Designing a nanobody against small ribosomal subunit protein uS9c

The target is small ribosomal subunit protein uS9c from Bryopsidineae: MLSKIGRRKTAIANVLIYEGNGEIVINDLDLETYMQYNPFCIHLINKPFSILGLEGKYRTIIKVSGGGLVGQAEASLLAVARVLEKLNPSYRLILKNKGYLTQNAREKERRKYGLKKARKAPQFSKR

The starting nanobody, numbered sequentially along its chain, is: QVQLVESGGGSVQAGGSLRLSCAASGSTLSTYAVGWFRQAPGKEREGVAALVASYDFTYYADSVKGRFTVSLDNAKNTVYLQMNSLKPEDTALYYCAAIRSLDGNPLEPESYDYWGQGTQVTVSA

Backbone model:
């Protein structure tokens, strides 16, 4: 039974993993319900298990706070990857090559946060 | 700021194929999520397929799963939608859309910031 923490933007995830049947619980809700059936968020959290062939082998308990759902899912991905690396160090190469062990793997341009506030999606949506 | 230009639309008989292209300029798509959307007359815009480049994740609406494929060519900075086994109900104006940091459902139009002008696909019976 191992736990690790992951951070993404303002989101923090604490992940605990032990042997089980593949169930994932986030803040006392099943994964799909907590993530509002958002397939991207669900995909993010399942991905470390699927690339390692570990579907159905563990029970995962996640506590998240801060940020939005995508940030929380990304923080959870990082925390899950860190627990799996500690469970079996041979997973490290695969997880590292996918960038799941680093916080900044998804930000290829070295730009800071300058343009995030300029997004005006609700007023400009097209029909 | 990224600009998107769709091409490859046209008329085809049912059972045929088309490949749509979404060429991007101003930024590289390798750090974006890109979605394909369509709007038939009198209907709301709906998600068809999406790709989140940084994770290499793809998503498809149930109505097109197994028939359509989304892909990215990094060298050409272009996302493709390969549409096979086309049906009359696939007739619509097709749009590509992009966002640098996806913060929502990849098949929902509200998740995207940048939009192309669209390319018409018409599938005759």
């Amino acid at each position: 039974m191992l736990s690790k923490i992951g951070r993404r933007k303002t989101a923090i995830a604490n992940v605990l993993i032990y042997e089980g049947n593949g169930e994932i619980v986030i803040n006392d809700l099943d994964l799909e319900t907590y993530m509002q059936y958002n397939p991207f968020c669900i995909h993010l959290i399942n991905k470390p298990f699927s690339i390692l062939g570990l579907e159905g082998k563990y029970r995962t308990i996640i506590k998240v706070s801060g940020g939005g759902l995508v940030g929380q899912a990304e923080a959870s991905l990082l925390a899950v990857a860190r627990v799996l690396e500690k469970l079996n160090p041979s997973y490290r190469l695969i997880l590292k090559n996918k960038g799941y062990l680093t916080q900044n793997a998804r930000e290829k341009e070295r730009r800071k946060y300058g343009l995030k506030k300029a997004r005006k999606a609700p007023q400009f949506s097209k029909r | 700021q990224v600009q998107l230009v769709e091409s490859g639309g046209g008329s085809v008989q049912a059972g045929g194929s088309l490949r749509l292209s979404c060429a991007a300029s101003g930024s590289t798509l390798s750090t974006y999520a890109v979605g394909w959307f369509r709007q038939a007359p009198g209907k709301e815009r709906e998600g068809v397929a999406a790709l989140v480049a940084s994770y290499d994740f793809t998503y498809y609406a149930d109505s097109v799963k197994g028939r359509f494929t989304v892909s990215l060519d990094n060298a050409k900075n272009t996302v493709y939608l390969q549409m096979n086994s086309l049906k009359p109900e696939d007739t619509a104006l097709y749009y590509c859309a992009a966002i640098r940091s996806l913060d929502g459902n990849p098949l929902e139009p509200e998740s995207y910031d940048y939009w192309g002008q669209g390319t018409q696909v018409t599938v005759s019976a």

All structures and binding outcomes here are computed predictions, not laboratory measurements.

Design 1. S54K, when placed in the starting design, leaves predicted binding about where it was. Binder S54, in CDR2, has no steady contact with the target. The lysine lands near target R8, another positive charge, so it finds no attractive partner. The starting design remains the running best.

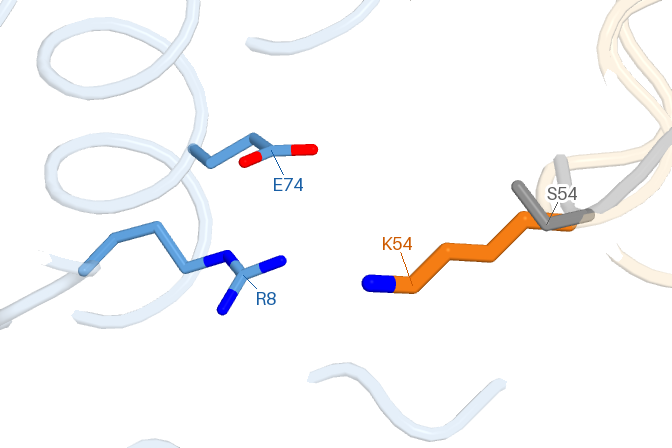
S54K is shown near target R8 and E74, with the old side chain gray, the new one orange and target residues blue. Each close-up shows one of several predicted models, with close polar atoms joined by dashes; the description keeps to bonds found in a majority of the models.

Design 2. In the F57Q+S101A variant, the predicted interaction is greatly weakened. Binder F57, in CDR2, rests against target F40, H43, L44 and K47, while S101, in CDR3, has no consistent partner. The variant cannot be placed reliably on the target. Losing the aromatic ring is the likelier cause, although the two mutations are not tested separately.

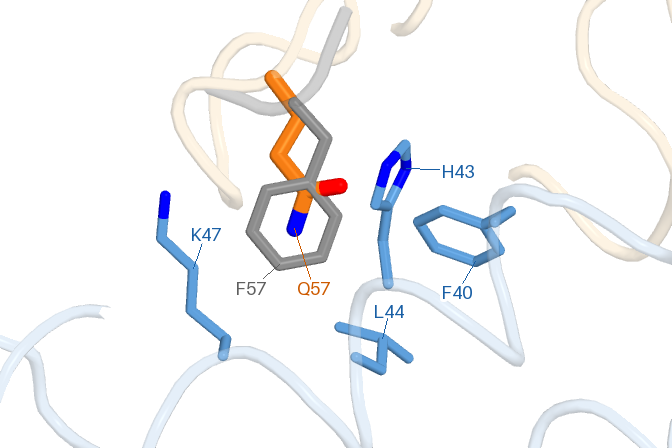
F57Q is shown with target F40, H43, L44 and K47.

Design 3. With L102Y in place, the binder is predicted to fall far short of the running best. This CDR3 leucine packs against target F40, and the tyrosine variant has no dependable binding pose. The larger side chain with its polar hydroxyl may fit poorly at this hydrophobic contact.

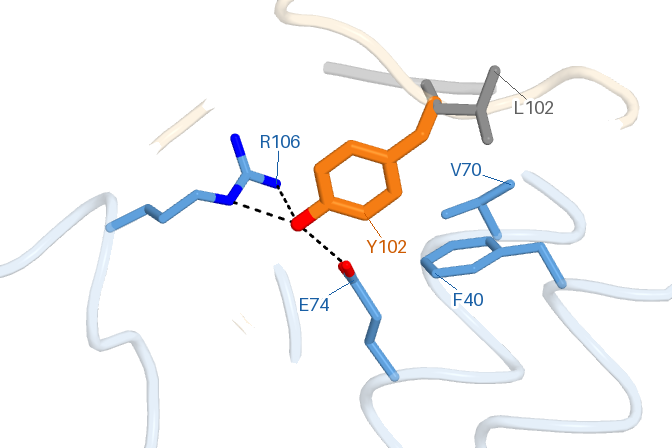
L102Y is shown with target F40, V70, E74 and R106.

Design 4. With D103E+Y112V, the binder ranks below the running best in predicted binding. In CDR3, D103 only grazes target V70. The longer glutamate lies against target G68, L69 and V70 and hydrogen bonds to the backbone of the latter two, while binder residues 102 and 103 gain backbone hydrogen bonds to target N38. Position 112 has no steady contact before or after. Binder P106, however, loses its packing against target F40, which may outweigh the gains: more contacts need not mean a better design.

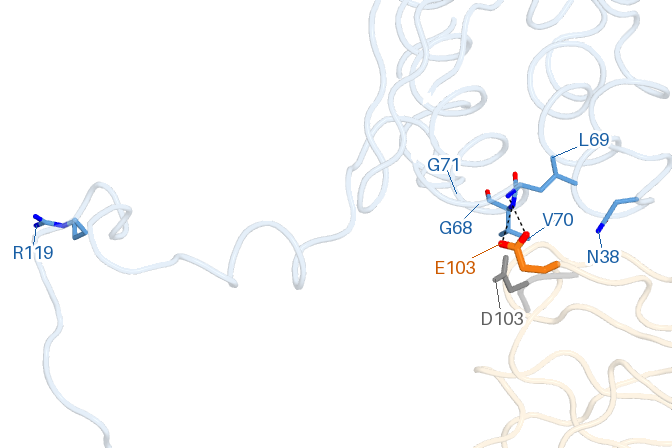
D103E is shown with target N38, G68, L69 and V70.

Design 5. Modeling suggests that, with L102F+D113R, the binder roughly retains its affinity. The pose shifts, but phenylalanine sits against target F40 as leucine did, and position 113, also in CDR3, has no steady partner in either form. Set beside design 3, this points to tyrosine's hydroxyl, more than its ring, as the difficulty at 102. Neither mutation is carried forward.

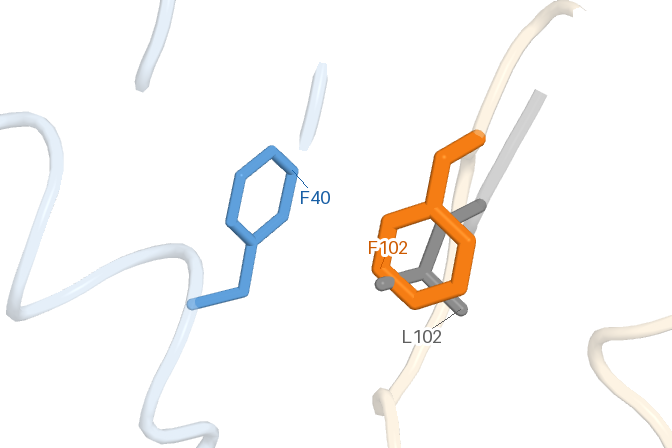
L102F is shown beside target F40.

Design 6. The predicted effect of G104E on binding, judged against the running best, is a large reduction. This CDR3 glycine lightly brushes target N38, F40 and V70, and the variant's placement is uncertain. Glycine has no side chain and permits unusual backbone angles, so glutamate may crowd the site or distort the loop.

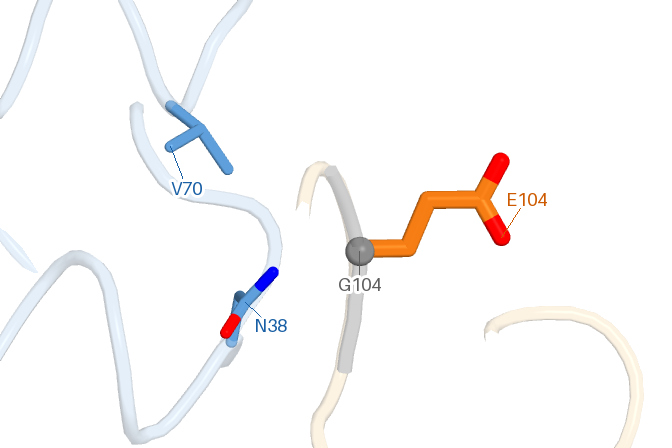
G104E is laid onto the earlier design's pose beside target N38 and V70.

Design 7. D103W, when placed in the running best, shifts predicted binding unfavorably. The aspartate makes only glancing contact with target V70. Tryptophan offers much more hydrophobic surface but yields no trustworthy pose, perhaps because the loop cannot accommodate its bulk.

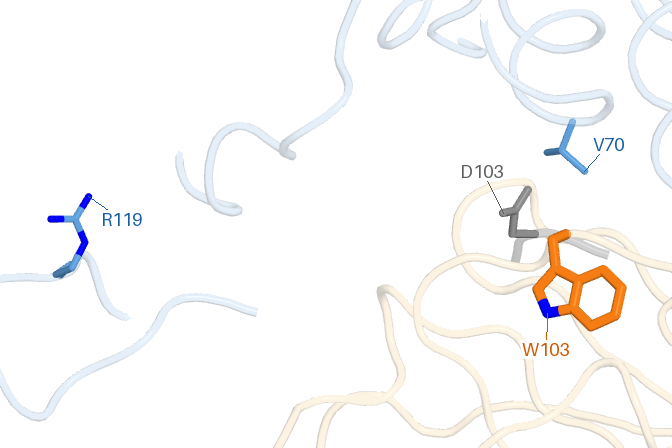
D103W is shown with target V70 and R119.

Design 8. In the D103F variant, the modeled interaction is much weaker. The light touch on target V70 again gives way to an unreliable pose. Phenylalanine is smaller than tryptophan yet fares worse, so size alone is not the explanation. Aspartate may instead help CDR3 hold its shape.

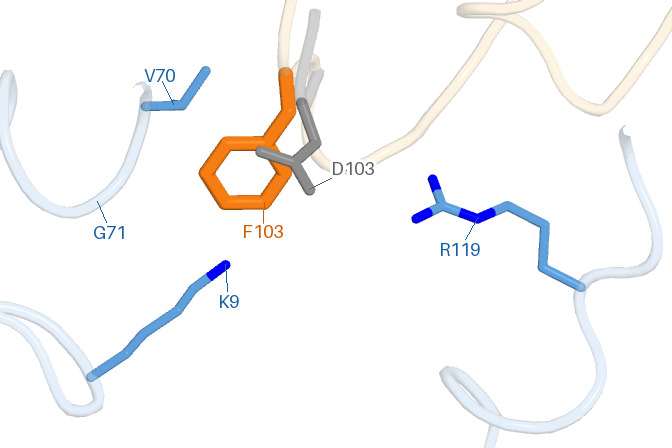
D103F is laid onto the earlier design's pose with target K9, V70, G71 and R119.

Design 9. With T31I in place, the binder is predicted to underperform the running best. Binder T31, in CDR1, has no steady target contact to lose, and the variant cannot be positioned with confidence, so the contacts do not explain the drop. The starting design is still the running best.

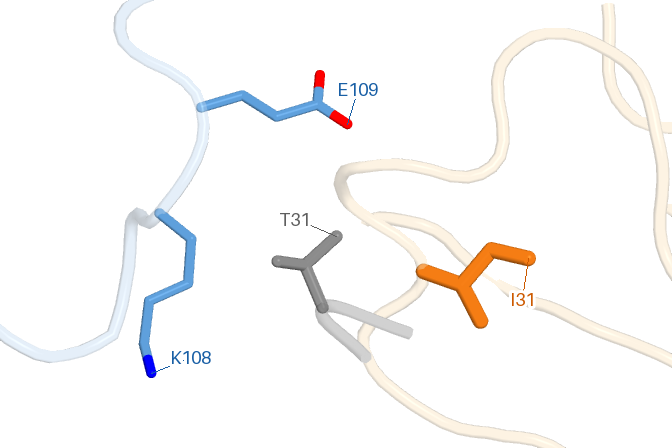
T31I is laid onto the earlier design's pose near target K108 and E109.

Design 10. With T31R+V52S, the binder ranks above the running best in predicted binding. R31 just reaches target R106, while in CDR2 the valine's packing against target F40 dwindles to a light touch from serine. The pose shifts: binder Y55 and D56 gain backbone hydrogen bonds to target H43, and D56 settles against target K47. In exchange, binder F57 leaves target L44 and K47, and binder Y59 leaves target F40. The benefit plausibly comes from this reseating of CDR2, though neither mutation can be credited alone. Both are carried forward.

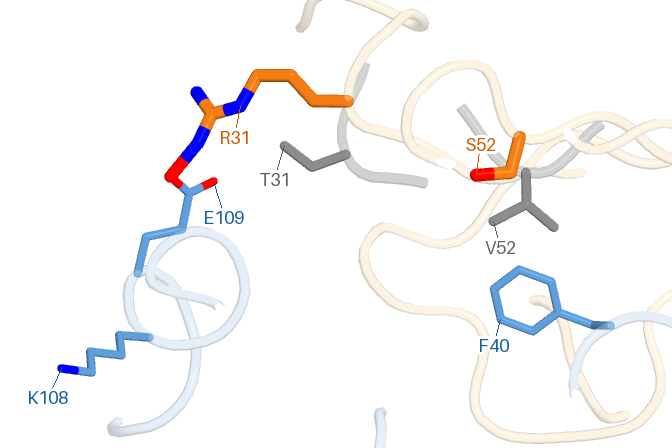
T31R+V52S is shown with target F40, K108 and E109.

Design 11. Modeling suggests that, with G104E added to the new running best, the binder loses much of its affinity. G104 now makes a backbone hydrogen bond to target N38, and the glutamate variant has no reliable pose. That bond may depend on a close approach that glycine allows.

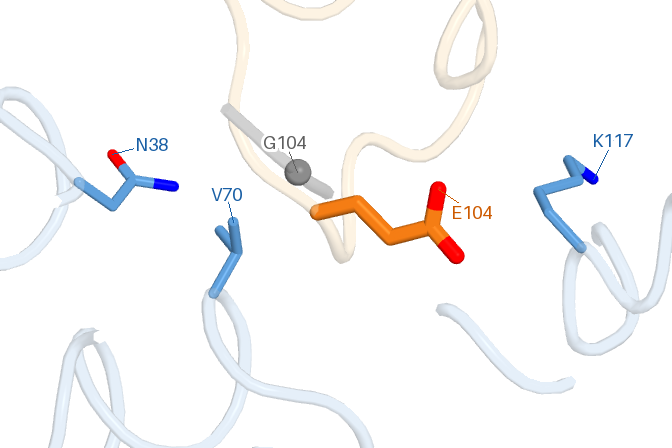
G104E is shown with target N38, V70 and K117.

Design 12. The computed effect of F57Y on binding is a large reduction from the running best. Binder F57 now lies against target P39, F40 and H43. Tyrosine adds only a hydroxyl, yet the model no longer settles on a pose. As at position 102, burying a polar group without a suitable partner may be costly.

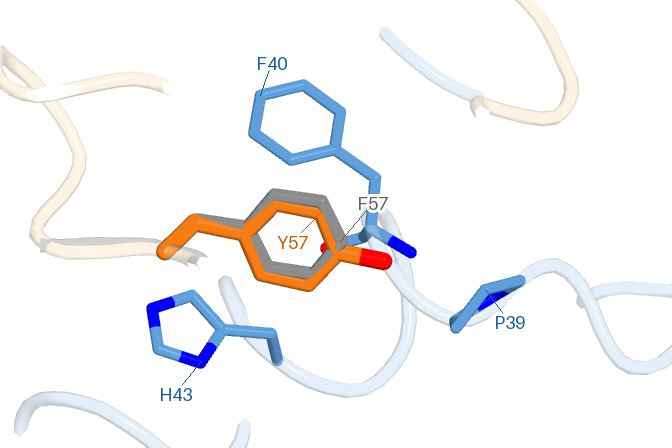
F57Y is laid onto the earlier design's pose with target P39, F40 and H43.

Design 13. S54K, when placed in the running best, shifts predicted binding favorably. Here the serine packs against target R106, whereas the lysine only skims target Y100 and N104. The pose moves and binder Y55 gains packing against target Y100, so the benefit may be indirect. The same mutation is neutral in design 1, which shows how an effect can depend on the surrounding sequence. S54K joins T31R+V52S in the running best.

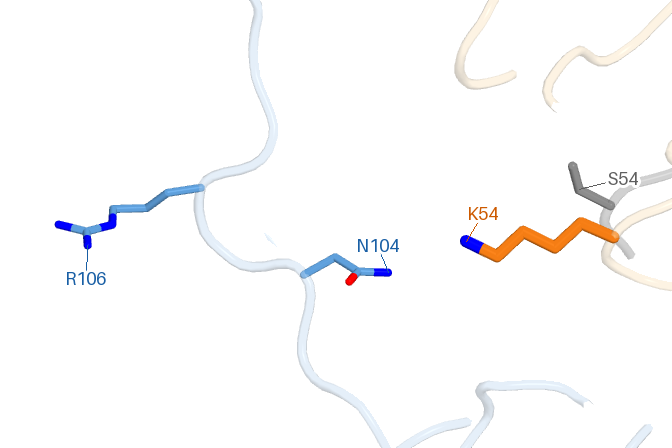
S54K is shown with target N104 and R106.

Design 14. In the Y55F+D56G variant, the predicted interaction is sharply weakened. Binder Y55 nestles among target F40, L44, L77 and Y100 and hydrogen bonds to E74, while binder D56 forms salt bridges with target K47 and K98. The mutations remove both the hydroxyl and the negative charge, and no convincing pose remains. Either loss, or glycine's added flexibility, could be responsible.

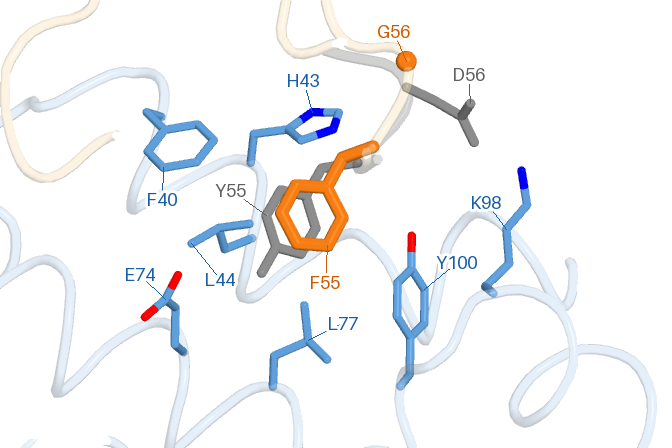
Y55F+D56G is laid onto the earlier design's pose with target F40, L44, E74, L77, K98 and Y100.

Design 15. With G104E in place, the binder is expected to underperform the running best. The backbone hydrogen bond to target N38 is lost, and glutamate makes only marginal contact with target N38 and V70. The shifted pose brings binder framework residue R45 against target F124, apparently without making up the loss. Glycine stays.

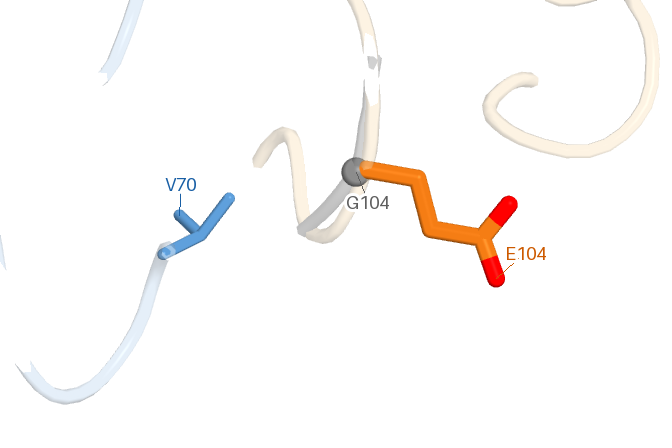
G104E is shown near target V70, with the old binder laid onto the new pose.

Design 16. With N105Y, the binder ranks above the running best in predicted binding. This CDR3 asparagine scarcely meets target N38 and P39. In a shifted pose, tyrosine packs against N38 and hydrogen bonds to the backbone of target Q36. Its reach probably suits this target loop, where the ring finds a surface and the hydroxyl a partner. The mutation is kept.

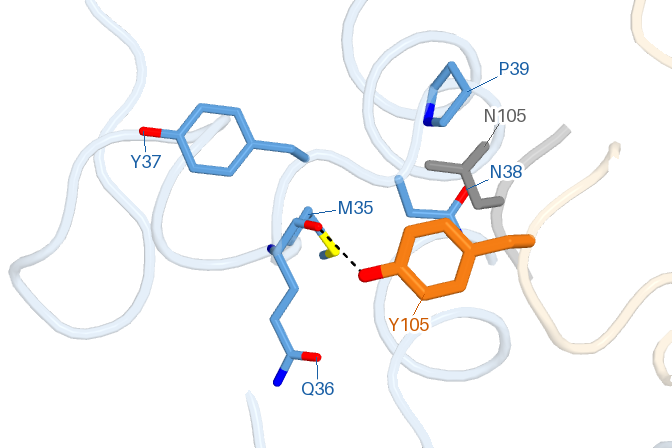
N105Y is shown with target M35, Q36, Y37, N38 and P39.

The best design overall is design 16, which carries T31R+V52S+S54K+N105Y and is predicted to bind far better than the start, with a confidently modeled interface. Its sequence is: QVQLVESGGGSVQAGGSLRLSCAASGSTLSRYAVGWFRQAPGKEREGVAALSAKYDFTYYADSVKGRFTVSLDNAKNTVYLQMNSLKPEDTALYYCAAIRSLDGYPLEPESYDYWGQGTQVTVSA

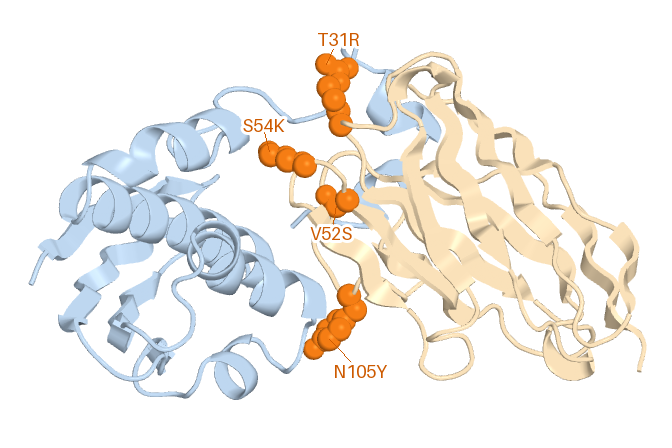
The whole final complex is shown with the target pale blue, the binder pale orange and the side chains that differ from the start as orange spheres.

The predictions favor a binder that surrounds target P39 and F40 with nonpolar side chains and places polar groups where they have partners. In CDR2, that means tyrosine at 55, packed against target F40, L44, L77 and Y100 and bonded to E74; aspartate at 56, paired with target K47 and K98; phenylalanine at 57, against target P39, F40 and H43; and Y59 beside target P39. In CDR3, it means leucine, or perhaps phenylalanine, at 102 against target F40, glycine at 104 for the backbone bond to target N38, tyrosine at 105 to reach target Q36 and N38, and proline at 106 over target P39 and F40. Binder Y114 adds a hydrogen bond to target E109, although binder D113 puts a like charge nearby. R31 with S52, and K54 once that pair is present, seem to help by adjusting how the binder sits.

The predictions disfavor tyrosine at binder positions 57 and 102, glutamate at 104, tryptophan or phenylalanine at 103, and isoleucine at 31. They also argue against combinations that remove the ring at 57, pull P106 off target F40, or strip the polar groups from Y55 and D56 together.